The starting design is an 84-residue minibinder that lays its first two helices against a DUF5318 domain-containing protein from Actinomycetota.

Starting design: NLLEGQAGDLLSTVEEQERRGYKADPDSPLFIIMRLASRKALILENRIEKGKFSPEELEAAKRALEIYKRAFEAVERMYAAYVQ

Target: MKLGLNAAIIGTSAGVDYRLAREATLQAWRGGELSREQVCDAQRELQRNAEFCGSETSRPCPVCERVDLVEVTYVFGPWLPKHGRCVTTAKEMARLAERKSASQGYVVEVCNECGWNHLTRSRAIGG

Predicted structure:
């Protein structure tokens, strides 16, 4: 599918936006239903992936507000490793988008300062 | 709806990995994603329990929760296979 300028505007058209779930999690933390430790529980490997192959954002961490969030993209598909793959470059992502077999991508935001982490979106890639 | 769609996409991803014989390594991308999904399922369960959904939304929320539970069960089987 050709996604020119409309892809930037409708980037979630083939995907799922976790924005409402993200806000519900933050409300639960602010309201005392979840502790800071429960929402700032990024796994060590996620933080390592964010450090070495993450994409910087301009969005400050919603919990600590000390640093901007990093996004990590994990992709799964029948021709990818069973455990999934951390996609590190736009070139690799473009190659995945051109394949006839669809793969499923998950974008995770993470704060490498406090450990906040949450799914931001998921979508089909390629196909 | 969106809640079911999110859960369904995740379940499909997880079931394909199980079909391929994956043994779930806790440090893998699959496990990382599932841990994040478990937090979402916990929040969803709590909101159902507290009556935070309209009647129209409630049935979709319950179906989504069941789909998440199926995904978690599949990951648990893959993890059991990993530790053996």
């Amino acid at each position: 599918m050709k996604l020119g300028l409309n892809a930037a505007i409708i980037g979630t058209s083939a995907g799922v936006d976790y924005r409402l779930a993200r806000e519900a999690t933050l409300q639960a933390w602010r309201g005392g239903e979840l502790s800071r430790e429960q929402v700032c529980d990024a796994q060590r490997e996620l933080q390592r992936n964010a450090e070495f192959c993450g994409s910087e954002t301009s969005r400050p961490c919603p919990v600590c507000e000390r640093v901007d969030l990093v996004e990590v993209t994990y992709v799964f598909g029948p021709w990818l490793p069973k455990h999934g793959r951390c996609v590190t470059t736009a070139k690799e992502m473009a190659r995945l988008a051109e394949r006839k077999s669809a793969s499923q991508g998950y974008v995770v935001e993470v704060c490498n300062e406090c450990g906040w982490n949450h799914l931001t979106r998921s979508r089909a890639i390629g196909g | 709806n969106l809640l079911e769609g999110q859960a369904g996409d995740l379940l499909s991803t997880v079931e394909e990995q199980e079909r391929r014989g994956y043994k779930a390594d806790p440090d893998s991308p699959l496990f990382i994603i599932m841990r994040l999904a478990s937090r979402k399922a916990l929040i969803l369960e709590n909101r159902i329990e507290k009556g935070k959904f309209s009647p129209e939304e409630l049935e979709a929320a319950k179906r989504a929760l069941e789909i998440y539970k199926r995904a978690f069960e599949a990951v648990e089987r893959m993890y059991a296979a990993y530790v053996q």

All structures and binding effects described here are computed predictions, not laboratory measurements.

On the binder's second helix, Pro29, Leu30, Ile32 and Ile33 cover a hydrophobic patch around target Tyr74 and Phe76. Binder Leu36 nestles against target Val108, Asn117, His118 and Leu119, while binder Arg35 and Arg39 pair with target Asp41.

Should Gln6Asp and Arg20Gln go into affinity maturation? No, together they are predicted to undermine binding, so the starting design remains the current lead. Binder Gln6 hydrogen-bonds to the target backbone at Asp17, and binder Arg20 does so at Gly77, Pro78 and Leu80. Shorter side chains may miss these bonds, but the variant cannot be placed reliably enough to tell.

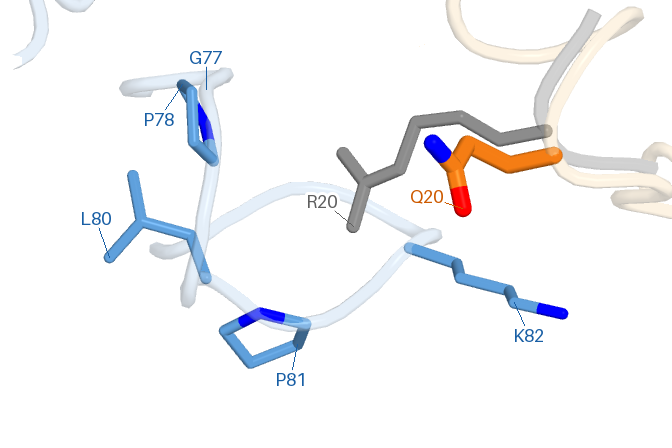
Arg20Gln beside target Gly77, Pro78, Leu80 and Lys82, with the old side chain gray, the new one orange and target residues blue. Here and below, any dashes link polar atoms that lie close in one sampled model; only those that persist from model to model count as bonds in the text.

How should Lys40Ala rank against the current lead? Far above it in predicted binding, and it becomes the lead. Lysine lies against target Tyr18 and Ala21, whereas alanine touches only Tyr18. A small nonpolar group probably suits this surface better than a long charged one, which is costly to remove from water.

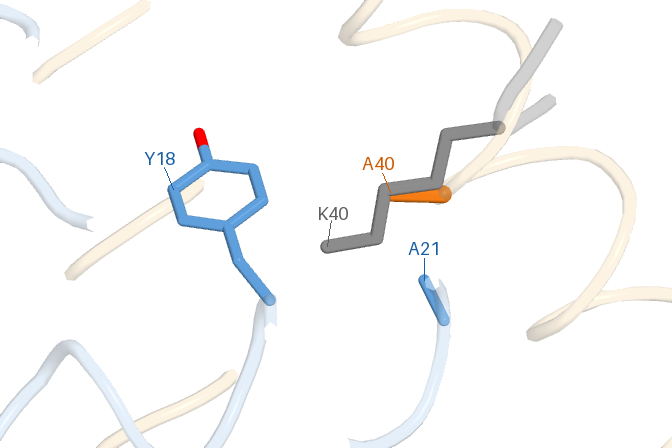
Lys40Ala with target Tyr18 and Ala21.

If we introduce Lys52Glu, should we expect improvement? No, expect no meaningful change, and the lead stands. Neither side chain at this binder loop position holds a steady target contact, which may be why reversing the charge matters little.

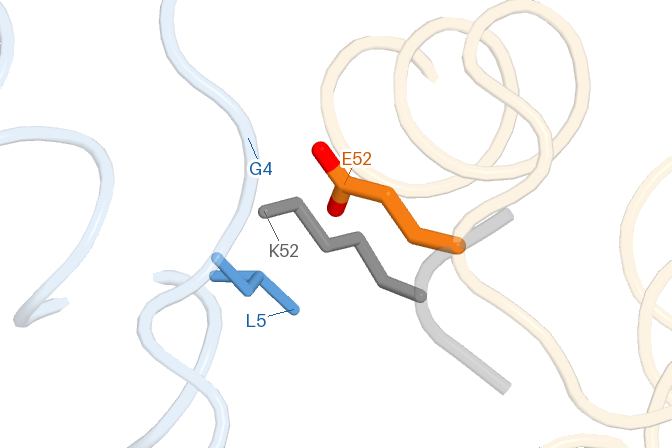
Lys52Glu with target Gly4 and Leu5.

Would Leu10Ser with Phe31Trp bind better or worse than the current lead? Better, by prediction, and both replacements are kept. Serine gives up leucine's first-helix contact with target Tyr106, while tryptophan on the second helix only grazes target Gln43, as phenylalanine does. The binder shifts, losing further first-helix contacts and gaining a backbone hydrogen bond between its Leu30 and target His83. The second helix may sit better as a result, but neither replacement can be credited alone.

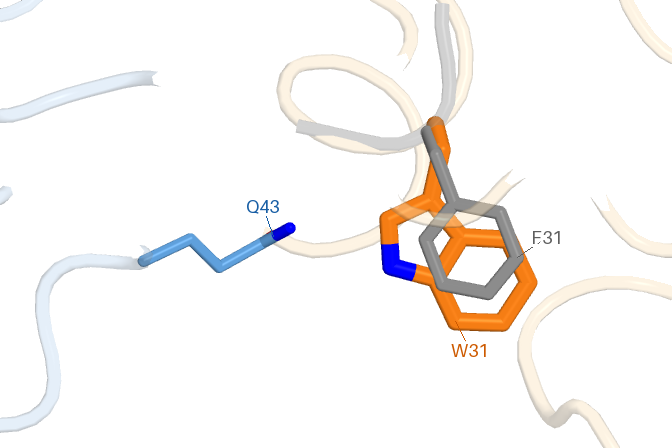
Phe31Trp beside target Gln43.

Should Lys52Glu go into affinity maturation on this new lead? It is optional, as predicted binding seems unaffected, and it is left out. Lysine now brushes target Glu33, and glutamate puts a like charge nearby. Binder Arg47 trades its salt bridge to Glu33 for contacts with target Ala24 and Gln27, perhaps offsetting the cost.

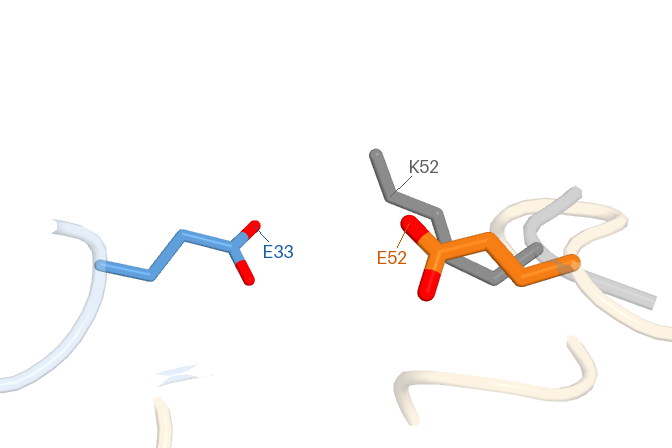
Lys52Glu beside target Glu33.

Where should Leu30Pro with Ile43Val rank against the current lead? Above it in modelled binding, and both carry forward. Proline keeps leucine's contacts with target Phe76 and His83 but, lacking an amide hydrogen, loses the backbone bond to His83. Farther along the second helix, valine meets target Ala24 and Thr25 instead of Ala21 and Ala24. Proline may steady the helix's first turn, or the smaller valine may fit more snugly; this round does not separate them.

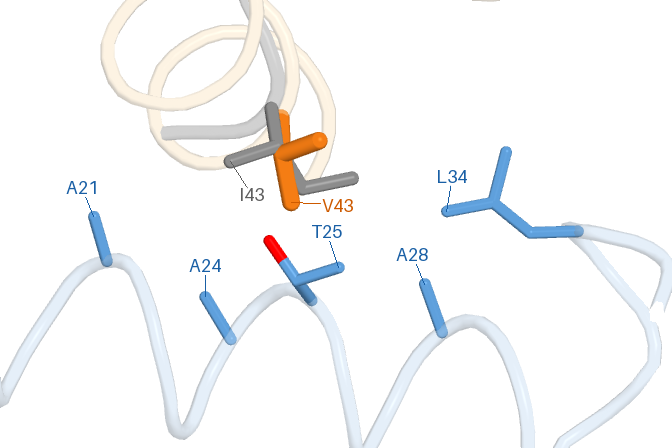
Ile43Val with target Ala21, Ala24 and Thr25.

If we introduce Arg39Lys and Ala74Glu, should the binder improve? No, little change is expected, and neither is kept. Lysine preserves arginine's salt bridge to target Asp41 and hydrogen bond to the target backbone at Gln38. Position 74, on the binder's third helix, has no lasting target contact either way.

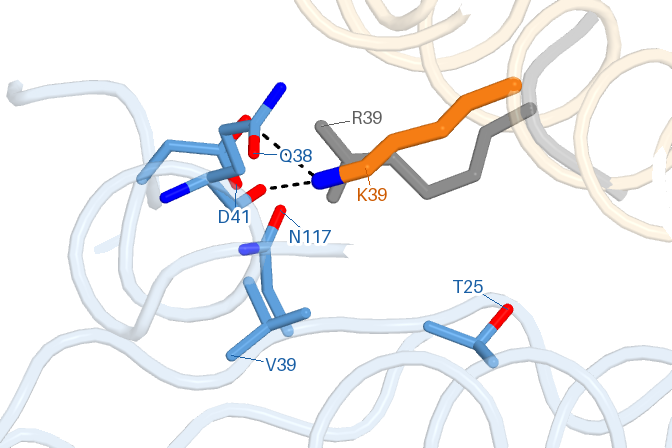
Arg39Lys with target Gln38 and Asp41.

Would Leu36Ile with Tyr82Lys bind better or worse than the current lead? Far worse, by prediction, so both are dropped. Isoleucine retains target Val108, His118 and Leu119 but loses Asn117. On the third helix, binder Tyr82 rests against target Lys82 and His83, contacts its replacement gives up, and the binder shifts. Altered branching at position 36, loss of the aromatic ring, or a positive charge near the target's lysine could each contribute.

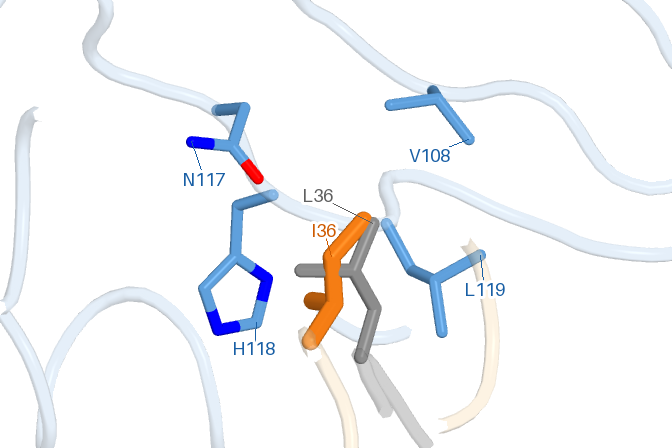
Leu36Ile among target Val108, Asn117, His118 and Leu119.

Do Lys52Glu and Lys69Ala belong in affinity maturation? They are optional, with computed binding about the same, and the lead stays. In this lead, binder Lys52 forms a salt bridge with target Glu33, which glutamate turns into a meeting of like charges, so the bridge appears to be worth little. Neither residue at third-helix position 69 engages the target steadily.

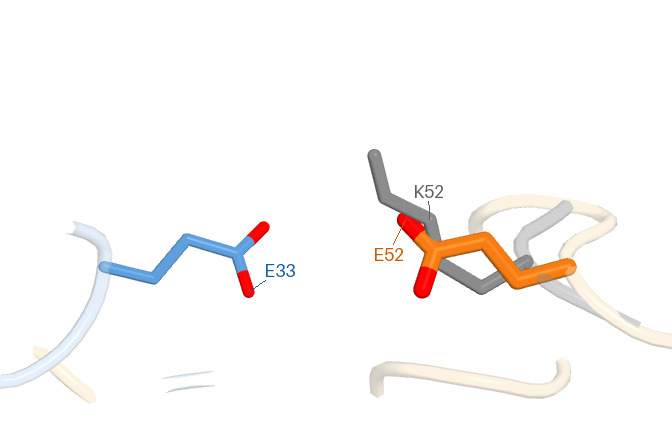
Lys52Glu near target Glu33.

How should Leu2Pro rank against the current lead? Level in predicted binding, and it is not adopted. At the binder's amino end, leucine has no stable target partner and proline merely skims target Gln38, so little seems to be at stake.

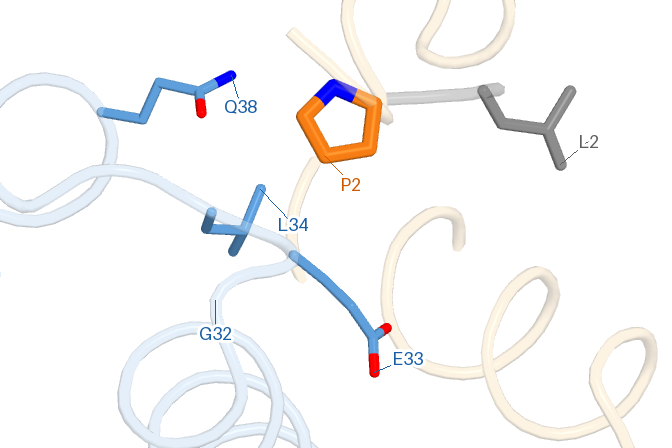
Leu2Pro near target Glu33, Leu34 and Gln38, with the old binder overlaid on the new pose.

If we introduce Arg39Lys alone, should we expect improvement? No, expect much the same binding, and arginine stays. Lysine again reaches target Asp41 and the Gln38 backbone, suggesting that a flexible, positively charged hydrogen-bond donor is sufficient here.

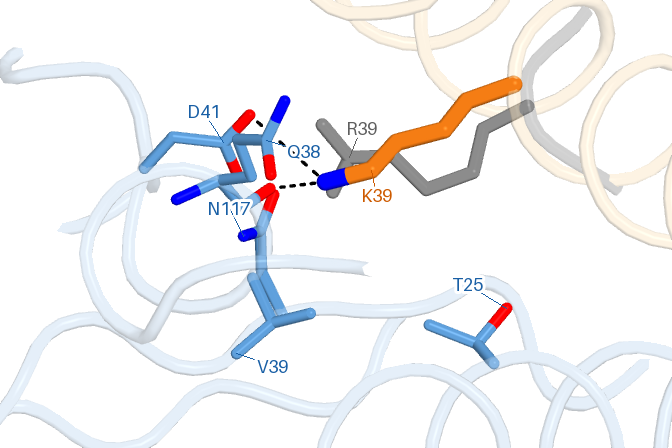
Arg39Lys beside target Gln38, Val39 and Asp41.

Would Glu4Ser with Asp27Lys bind better or worse than the current lead? Neither, by prediction, and the lead holds. Serine on the first helix adds only a glancing contact with target Gln38. At binder loop position 27, both aspartate and lysine barely reach target Gln43 and Glu45, so the charge reversal yields no salt bridge.

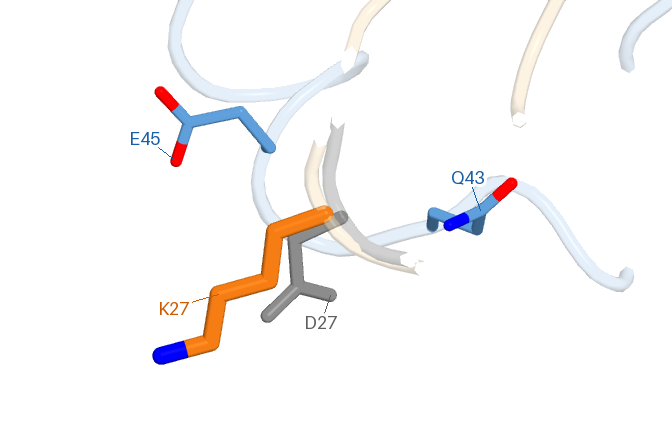
Asp27Lys with target Gln43 and Glu45.

Should Asp27Gly and Glu56Lys go into affinity maturation? They are optional, since modelled binding hardly moves, and neither is retained. Glycine remains at the fringe of target Gln43 and Glu45, and third-helix position 56 finds no steady partner before or after. Binder Pro26 loses its backbone hydrogen bond to target Gln43, apparently at little cost.

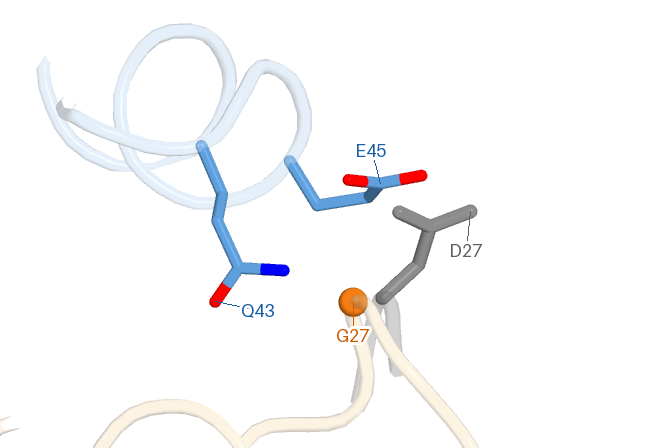
Asp27Gly with target Gln43 and Glu45.

Where should Leu36Glu with Glu57Asn rank against the current lead? Far below it in predicted binding, and the pair is discarded. Glutamate 36 hydrogen-bonds to target His118 and the Leu119 backbone but loses target Val108 and Asn117, and the binder sits differently. Asparagine on the third helix gives up only a faint touch on target Lys2. A charge in leucine's largely hydrophobic niche is the likelier cause, though it is not tested alone.

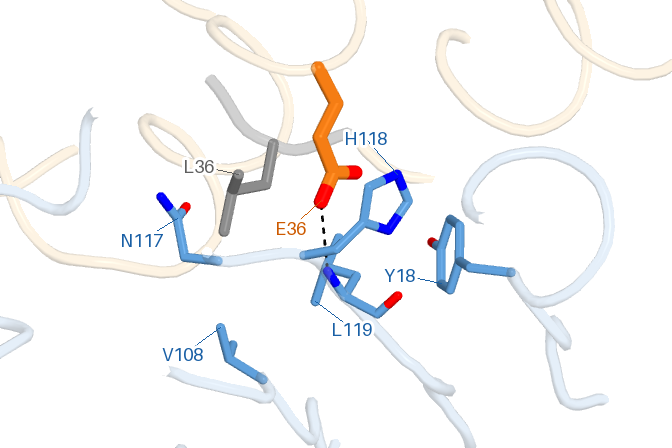
Leu36Glu among target Val108, Asn117, His118 and Leu119.

If we introduce Pro29Asp and Ala40Val, should the binder improve? No, expect a steep decline, so the lead is unchanged. Binder Pro29 lies on target Tyr74 and Phe76, and binder Ala40 on target Tyr18. Aspartate may be poorly hydrated against the rings, or valine may crowd a tight spot, but no dependable arrangement emerges to show the new contacts.

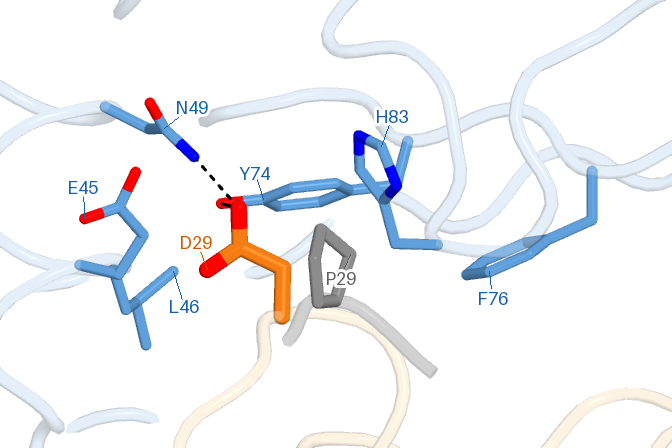
Pro29Asp with target Glu45, Tyr74 and Phe76.

Would Glu4Met with Arg39Tyr bind better or worse than the current lead? Far worse, as computed, and neither is kept. Binder Glu4 has no steady target contact, whereas Arg39 holds target Asp41 and the Gln38 backbone. The variant's placement is too uncertain to read, but tyrosine cannot supply that salt bridge, making it the stronger suspect.

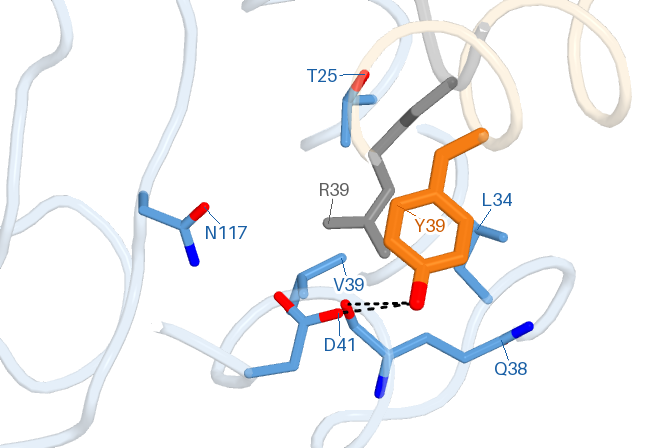
Arg39Tyr with target Gln38, Val39 and Asp41.

Should Pro29Asn and Leu44Met go into affinity maturation? They are optional, as predicted binding seems unaffected, and the lead stands. Asparagine keeps proline's contacts with target Tyr74 and Phe76 and adds hydrogen bonds to target Asn49 and the His83 backbone. Methionine on the second helix extends leucine's contact with target Leu20 to Ala21. The new bonds may simply repay the cost of taking polar groups out of water.

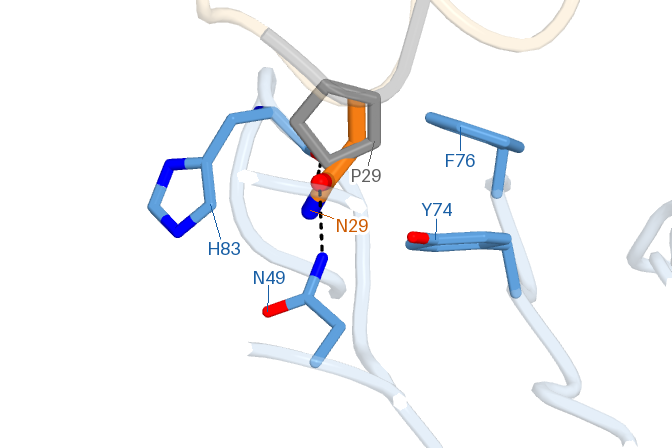
Pro29Asn with target Asn49, Tyr74, Phe76 and His83.

The best design overall carries Leu10Ser, Leu30Pro, Phe31Trp, Lys40Ala and Ile43Val. It is predicted to bind far better than the start, through a confidently modelled interface built mainly from its second and third helices.

Final design: NLLEGQAGDSLSTVEEQERRGYKADPDSPPWIIMRLASRAALVLENRIEKGKFSPEELEAAKRALEIYKRAFEAVERMYAAYVQ

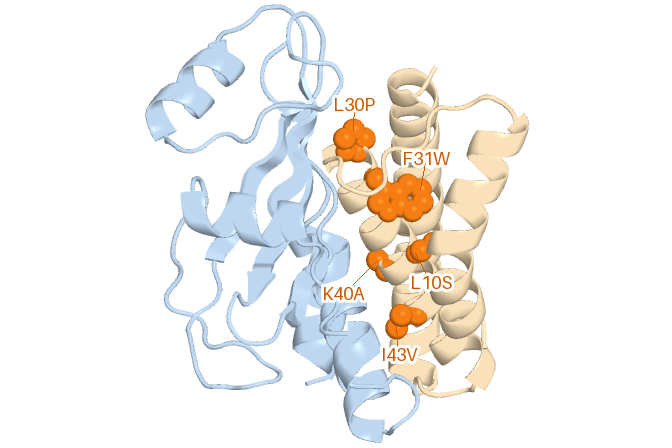
The final complex, with the target pale blue, the binder pale orange and side chains that differ from the start as orange spheres.

The predictions favor a nonpolar face on the binder's second helix: Pro29, Pro30 and Ile33 around target Phe76, Leu36 beside target Val108 and Leu119, and Val43 against target Ala24 and Thr25. The clearest single preference is for a small alanine over lysine at binder position 40, facing target Tyr18. Positive side chains at binder positions 35 and 39 complement target Asp41, with lysine serving as well as arginine at 39. The binder's third helix adds Tyr68 against target Tyr18, Val75 and Met78 against target Tyr106, and Tyr82 against target His83.

Charge matters little at binder positions 27 and 52, and neutral asparagine appears tolerable at 29. The replacements to avoid, each implicated only as part of a pair, are aspartate at 29, isoleucine or glutamate at 36, tyrosine at 39, valine at 40 and lysine at 82.